Client: A tyrosine on an early helix of the target is the landmark of this site on glutathione S-transferase from Pentapetalae. The target sequence is: MEELKLFGAWPSPYSYRVIWALKLKGIPYEYIEEDILLNKSSLLLQYNPVHKKIPVLVHGGKPICESMGAAMWKMFRNTGEECEKAVKECLEMLRNLEDHALGKNKFFCGETIGIVDTAFGGIAHWLGVIEDIVGVKLLEADSFPRLHAWTKIFKEEPTIRENLPDHEKMLECFKRGRKMFLPSP

The starting minibinder, 64 residues long, is: MSKKVDAEKVLDLLKEIAETQGVEKMEVRRLPDNPNVLEVRLTWEMDPVVLFIEQDEPFDFKLN

Predicted structure:
């Protein structure tokens, strides 16, 4: 029985950020697919982190990995003008990552994959699912050659490759979920 | 092969995740019915990811 248990959701990029980090550090854990209610016991510690700037760019007072995530989900949950606005926001942040964060490095962390790279895993794998569902193309090699190359080598890393949710299952799951957010005719 | 984890190493990694990956808050609770187990909750803007760290001794140290 494992002494560390991780409760998550298989289509969640946040669950995968933790999975990848644990595996990159060689920490054994048991994964459990379930919701868990927060225990009403006394809180021992609440930590509201001060985010480090050097490995993570800041956009509008938030780390760019979160601003990018918010824009991706806004694009997913909306249509029309709201969706177009979210697409523009995504493109601005992809440009920033291409020009300033990744630079000439193989990974965001340098020559080898690190914890900061896992923060951008949503761009590598989930963005494509959202693009397909919404019917847009954002992360193209012509426009973002370095970032596009990074998505390939990130997903080719064994730890990542062996621990990615199935693309087709995500498409089916997210298409169903999107119907719940969109207005009925 | 050891099934044990170093709770301090796990907590250090979770703090690194919180500082570098946009976690809004990190909450740590000792289970009331099992003091050998910490519940750690990492909350992004929406859904949390929850971990339970168990060790052979009760968690009886002060957390910052």
């Amino acid at each position: 029985m494992e002494e560390l248990k991780l409760f998550g959701a298989w289509p969640s990029p946040y669950s995968y950020r933790v999975i990848w980090a644990l595996k990159l550090k060689g920490i054994p854990y048991e994964y459990i697919e379930e919701d868990i209610l927060l225990n009403k016991s006394s809180l021992l510690l609440q930590y509201n982190p001060v985010h480090k700037k050097i490995p993570v760019l800041v956009h509008g007072g938030k780390p760019i990995c979160e601003s990018m995530g918010a824009a991706m989900w806004k694009m997913f949950r909306n249509t029309g003008e709201e969706c177009e606005k979210a697409v523009k926001e995504c493109l601005e942040m992809l440009r920033n990552l291409e020009d300033h964060a990744l630079g000439k490095n193989k990974f965001f962390c340098g020559e080898t994959i690190g914890i900061v790279d896992t923060a951008f895993g949503g761009i590598a794998h989930w963005l494509g699912v959202i693009e397909d569902i919404v019917g847009v193309k954002l992360l193209e090699a012509d426009s973002f050659p370095r970032l596009h190359a990074w998505t390939k080598i990130f997903k080719e890393e064994p730890t990542i490759r062996e621990n990615l949710p199935d693309h087709e299952k995500m498409l089916e799951c997210f298409k169903r979920g999107r119907k719940m957010f969109l207005p009925s005719p | 092969m050891s099934k044990k984890v170093d709770a301090e190493k796990v907590l250090d990694l979770l703090k690194e995740i919180a500082e570098t990956q946009g976690v809004e808050k990190m909450e740590v609770r000792r289970l009331p019915d099992n003091p050998n187990v910490l519940e750690v909750r990492l909350t992004w803007e929406m859904d949390p990811v929850v971990l339970f760290i168990e060790q052979d001794e009760p968690f009886d140290f002060k957390l910052n």

Consultant: The binder meets the target mainly through its helix and its first and third strands. Every structure and outcome here is a computed prediction, with no binding measurement behind it. Each variant is built from and compared with the reference, meaning the best design so far.

Client: What does F52H do in the binder's third strand?

Consultant: It is predicted to boost binding greatly. Like phenylalanine, the more polar histidine pairs its backbone with target Lys5 and rests against target Phe7, so its own contacts don't explain the gain. Elsewhere, binder Glu39, Asp47 and Val50 pick up target Leu38, Tyr14 and Phe7, respectively. This variant becomes the reference.

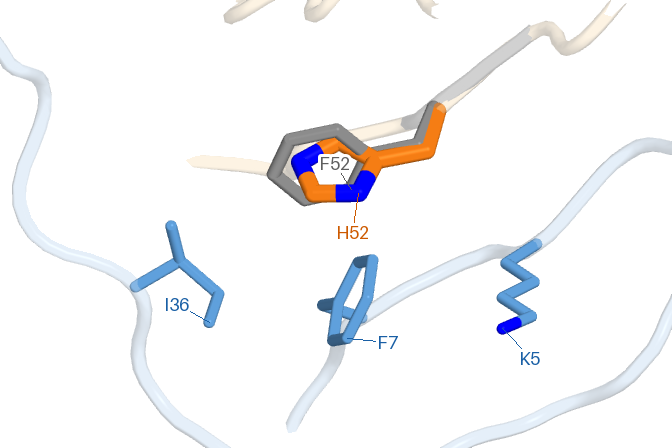
F52H beside target Lys5, Phe7 and Ile36, with the old side chain gray, the new one orange and target residues blue. In every panel, a dashed line is a polar contact in that particular model; the text goes by what most predictions agree on, which may be fewer bonds.

Client: And E27Q, in the first strand?

Consultant: Predicted binding is essentially unchanged, so the reference stays. Glutamate lies against target Leu38, Leu43 and Gln46. The neutral amide adds a hydrogen bond to Gln46 but lets go of Leu43, plausibly an even trade.

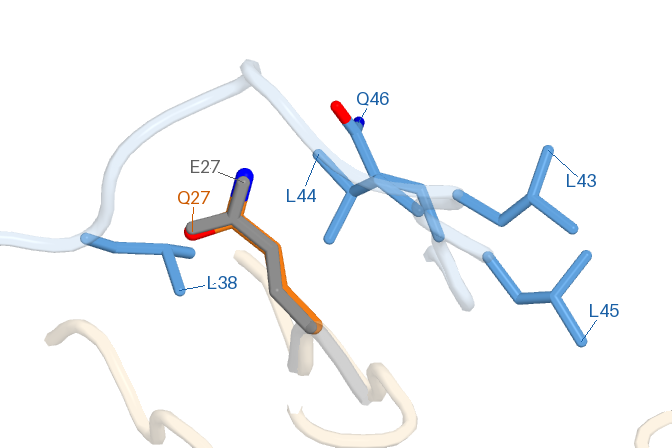
E27Q with target Leu38, Leu43 and Gln46.

Client: What about V28I/R30P, further along that strand?

Consultant: The modelled interface holds about level, and neither mutation is kept. Binder Ile28 retains backbone pairing with target Leu45 but loses it with Leu44, while proline gives up the arginine's contact with that same Leu44. This end of the pairing seems forgiving.

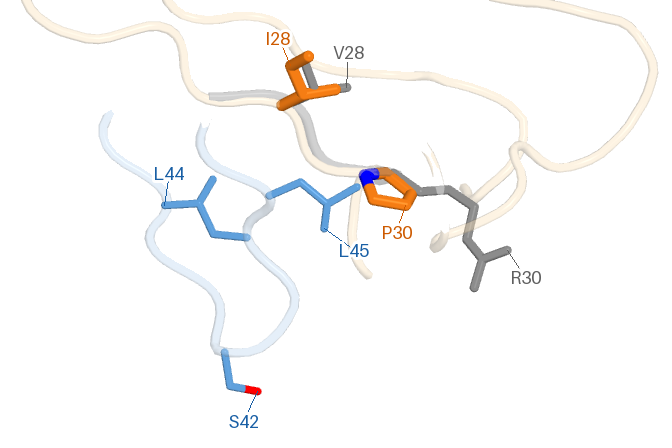
V28I/R30P with target Ser42, Leu44 and Leu45.

Client: How does E19Y/R29Q fare, spanning the helix and first strand?

Consultant: It makes little predicted difference, and the reference stands. Binder Glu19 has a salt bridge to target Lys52 and a hydrogen bond to target Tyr47, whereas tyrosine only grazes target Ile54. Binder Gln29 touches target Leu44 in place of the arginine's Leu38, Asn39, Ser42 and Leu43. The contacts don't explain why these losses cost so little.

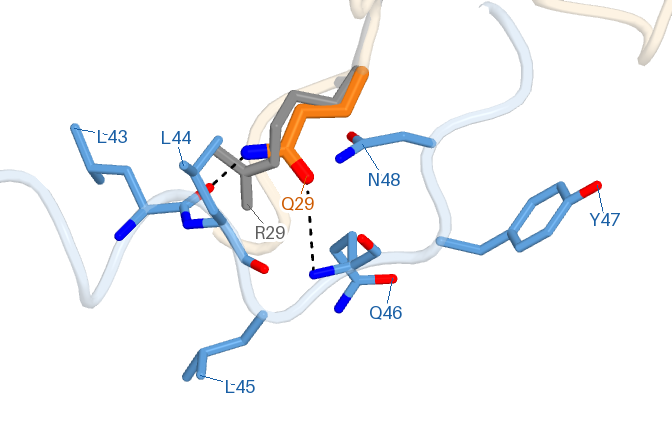
R29Q near target Leu43, Leu44 and Leu45, with the old binder laid onto the new pose.

Client: What happens with A18E in the helix?

Consultant: The modelled interface deteriorates. Alanine sits against target Pro49, but glutamate finds no lasting partner. The binder shifts, and its Glu19 loses hydrogen bonds to target Tyr47 and Lys52. A long, charged side chain probably fits poorly where a methyl group sits.

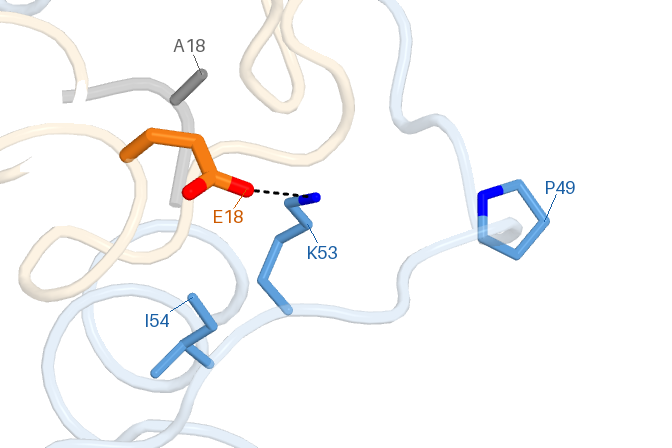
A18E with target Pro49, Lys53 and Ile54.

Client: And E19Q, next door?

Consultant: Predicted binding stays much the same, and the mutation is left behind. Glutamine preserves the hydrogen bond to target Tyr47 and backbone pairing with target Lys52, but cannot form the salt bridge. As with tyrosine here, the charge appears dispensable.

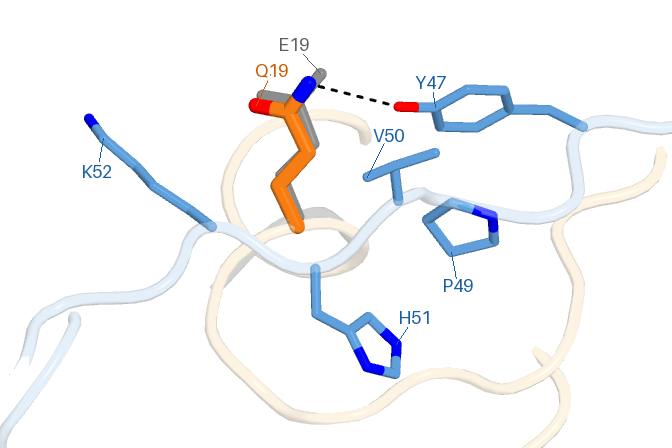
E19Q with target Tyr47 and Lys52.

Client: What does the charge reversal D56K do in the binder's last loop?

Consultant: The modelled interface is neither better nor worse, so aspartate stays. It touches target Met1 and hydrogen-bonds to its backbone, while lysine merely brushes target Glu2. That hold on the tip of the target chain probably contributes little.

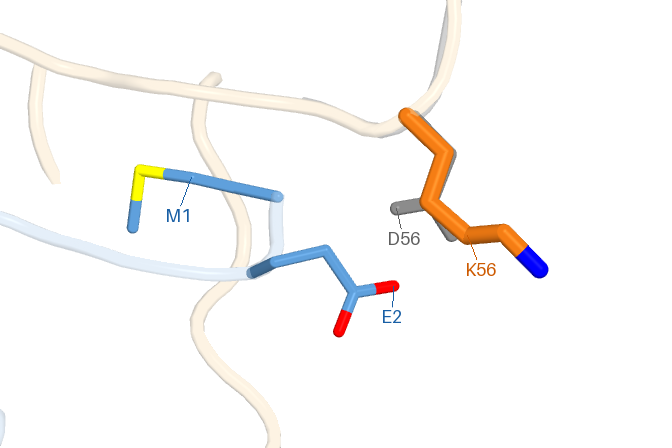
D56K with target Met1 and Glu2.

Client: How about K9W/I53T, in the helix and third strand?

Consultant: The pair is predicted to diminish binding sharply. Binder Lys9 leans on target Ile27, but tryptophan makes no stable contact, and binder Val10 loses Ile27 too. Binder position 53 only skims target Glu3 and Leu4 with either side chain. That casts suspicion on the helix mutation, though neither is tested alone.

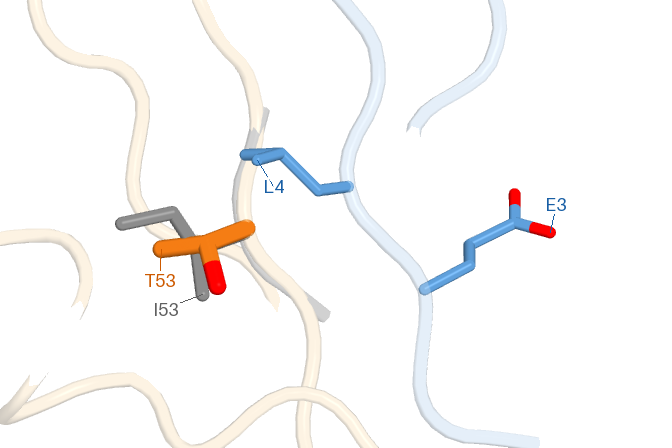
I53T with target Glu3 and Leu4.

Client: And K4W/V49R, in the opening loop and third strand?

Consultant: Here the modelled interface deteriorates badly. Binder Trp4 keeps target Met1 and adds Glu2. Binder Val49 nestles among target Leu6, Tyr14 and Val18; arginine loses Leu6, reaches Gly8 and hydrogen-bonds to Ser15. Placing a charge in this greasy patch may cost more than the new bond repays, but the tryptophan could share the blame.

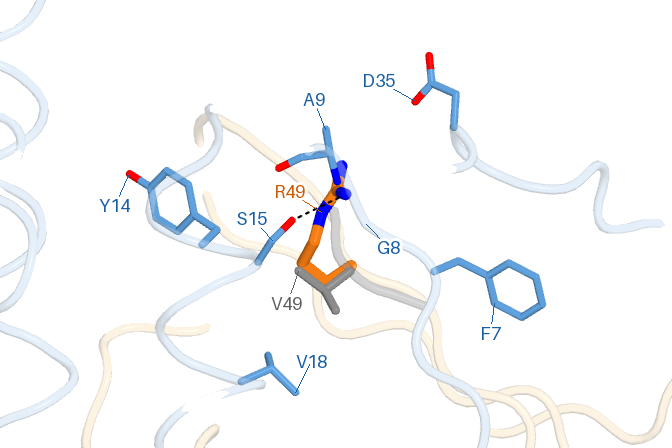
V49R with target Gly8, Tyr14, Ser15 and Val18.

Client: What comes of E27D/V50P, in the first and third strands?

Consultant: It is predicted to diminish binding severely, leaving no reliable placement of the binder. In the reference, binder Val50 pairs its backbone with target Phe7. Proline lacks an amide hydrogen and could disrupt that pairing, while the shorter Asp27 might miss target Leu38, Leu43 and Gln46. Their effects can't be separated.

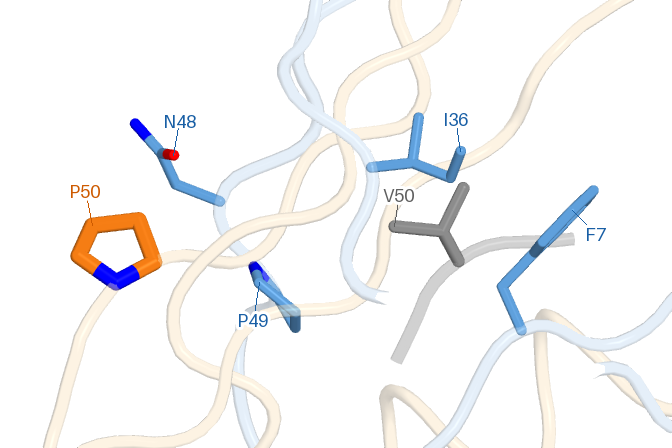
V50P near target Phe7 and Ile36, with the variant laid onto the earlier design's pose.

Client: And R30Y/L51E, in the same strands?

Consultant: The modelled interface deteriorates drastically, and the binder's position is too uncertain to read new contacts. Beforehand, binder Arg30 touches target Leu44, and binder Leu51 covers target Leu4 and Leu6. A carboxylate between those two leucines is a plausible cause, although the tyrosine may contribute.

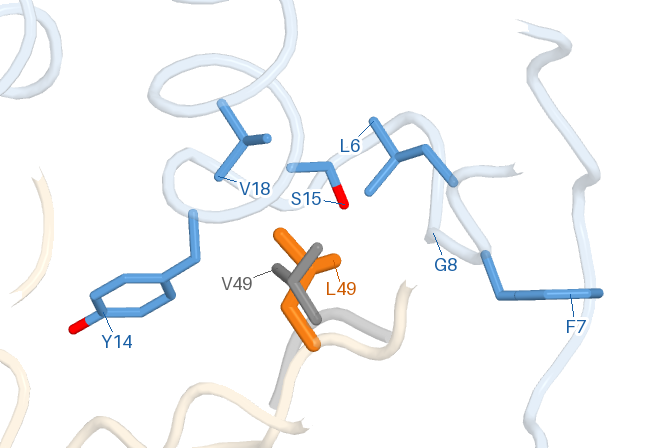
V49L, a separate variant, with target Leu6, Tyr14, Ser15 and Val18.

Client: How does V49L alone, which comes just before that pair, compare with the same reference?

Consultant: It is predicted to diminish binding. Leucine keeps target Leu6 and Val18 but exchanges Tyr14 for Ser15, and binder Arg41 loses its hydrogen bond to the backbone of target Ile36. Being hydrophobic seems insufficient here; valine's compact shape probably matters too.

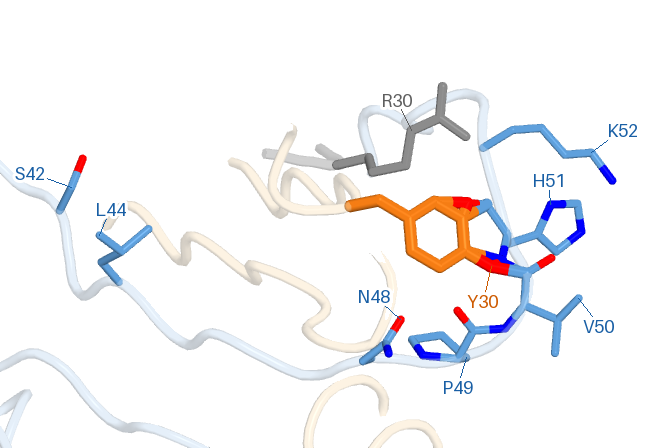
R30Y, from the paired variant, with target Ser42, Leu44 and Asn48.

Client: What does M26V do in the first strand?

Consultant: The modelled interface improves, making this the new reference. Valine keeps methionine's backbone pairing and packing with target Tyr47 and adds target Pro49. Binder Val23 also reaches Pro49, and the backbone of binder Glu24 bonds to target Asn48, although binder Glu19 loses Tyr47. A short, strand-favoring side chain may let this segment settle closer.

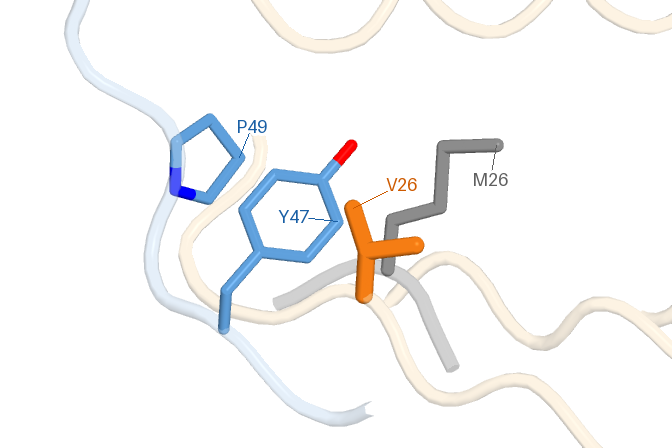
M26V with target Tyr47 and Pro49.

Client: And L51R, in the third strand?

Consultant: It is predicted to diminish binding greatly. The binder adopts a different pose, with arginine against target Lys40 instead of leucine against target Leu4 and Leu6. This single mutation suggests the position needs a nonpolar side chain, which also fits the glutamate variant.

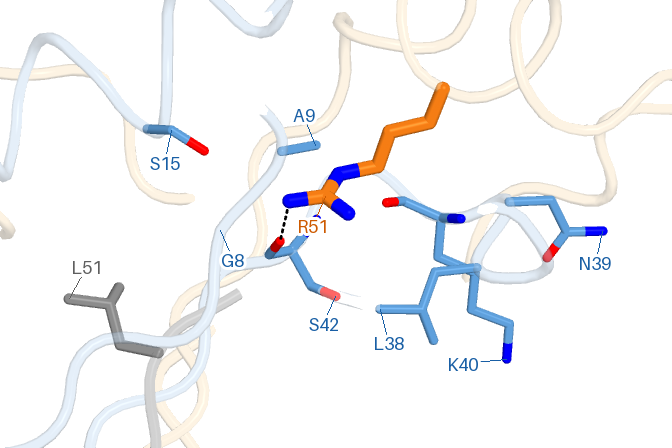
L51R near target Leu38, Asn39 and Lys40, with the old binder laid onto the new pose.

Client: What about V26I, one carbon larger?

Consultant: The modelled interface deteriorates, so valine stays. Isoleucine makes the same contacts with target Tyr47 and Pro49, leaving the decline unexplained. Since methionine also trails valine, space may be limited.

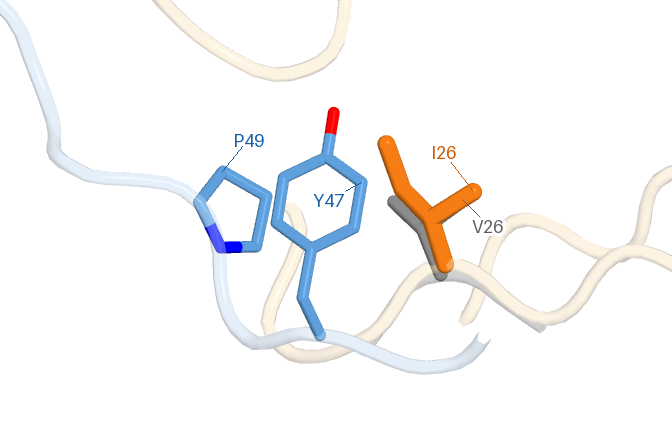
V26I with target Tyr47 and Pro49.

Client: How does E27Q/W44F fare, in the first strand and the loop before the third?

Consultant: It is predicted to boost binding, and both mutations are kept. Binder Gln27 again trades target Leu43 for a hydrogen bond to Gln46. Where tryptophan touches target Tyr14, the smaller phenylalanine also reaches Val18, and binder Glu45 and Met46 join it around Tyr14. E27Q alone makes little difference on an earlier reference, which points toward W44F without isolating it.

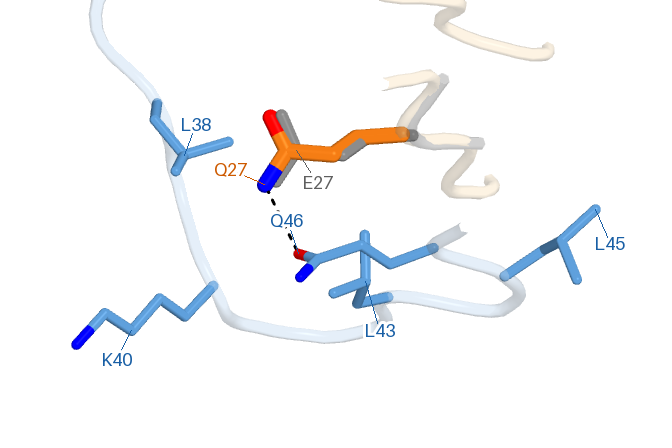
E27Q with target Leu38, Leu43 and Gln46.

Client: Which design comes out best overall?

Consultant: That last variant, carrying M26V/E27Q/W44F/F52H, whose modelled interface is confident and far better than the starting one. Its sequence is: MSKKVDAEKVLDLLKEIAETQGVEKVQVRRLPDNPNVLEVRLTFEMDPVVLHIEQDEPFDFKLN

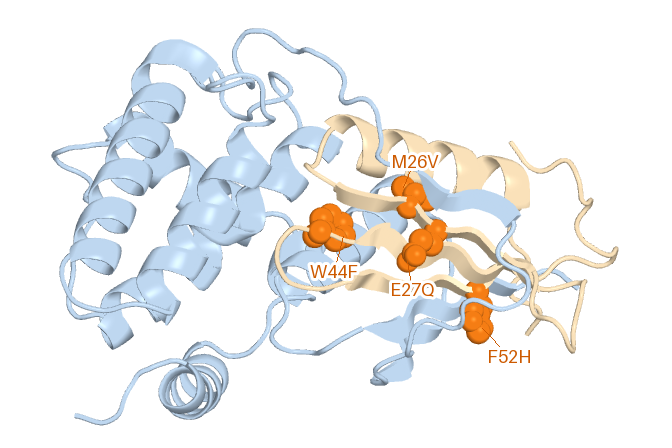
The whole final complex, with the target pale blue, the binder pale orange and side chains that differ from the start as orange spheres.

Client: So what does this target want from a binder?

Consultant: The predictions favor backbone pairing along two target stretches, Glu3 to Phe7 and Leu44 to Tyr47, supported by well-fitted side chains. On the binder's third strand, that means compact Val49 by target Tyr14 and Val18, nonpolar Leu51 over target Leu4 and Leu6, and histidine rather than phenylalanine at 52. Near target Pro49, they favor small binder residues, Ala18 and Val26. Binder Gln27 and Phe44 are favored as a pair.

The charges at binder positions 19 and 56 appear negotiable. The predictions argue against glutamate at 18, larger residues at 26 or 49, and charge at 51. Less certainly, because they come with other mutations, they also disfavor proline at 50 and tryptophan at 9.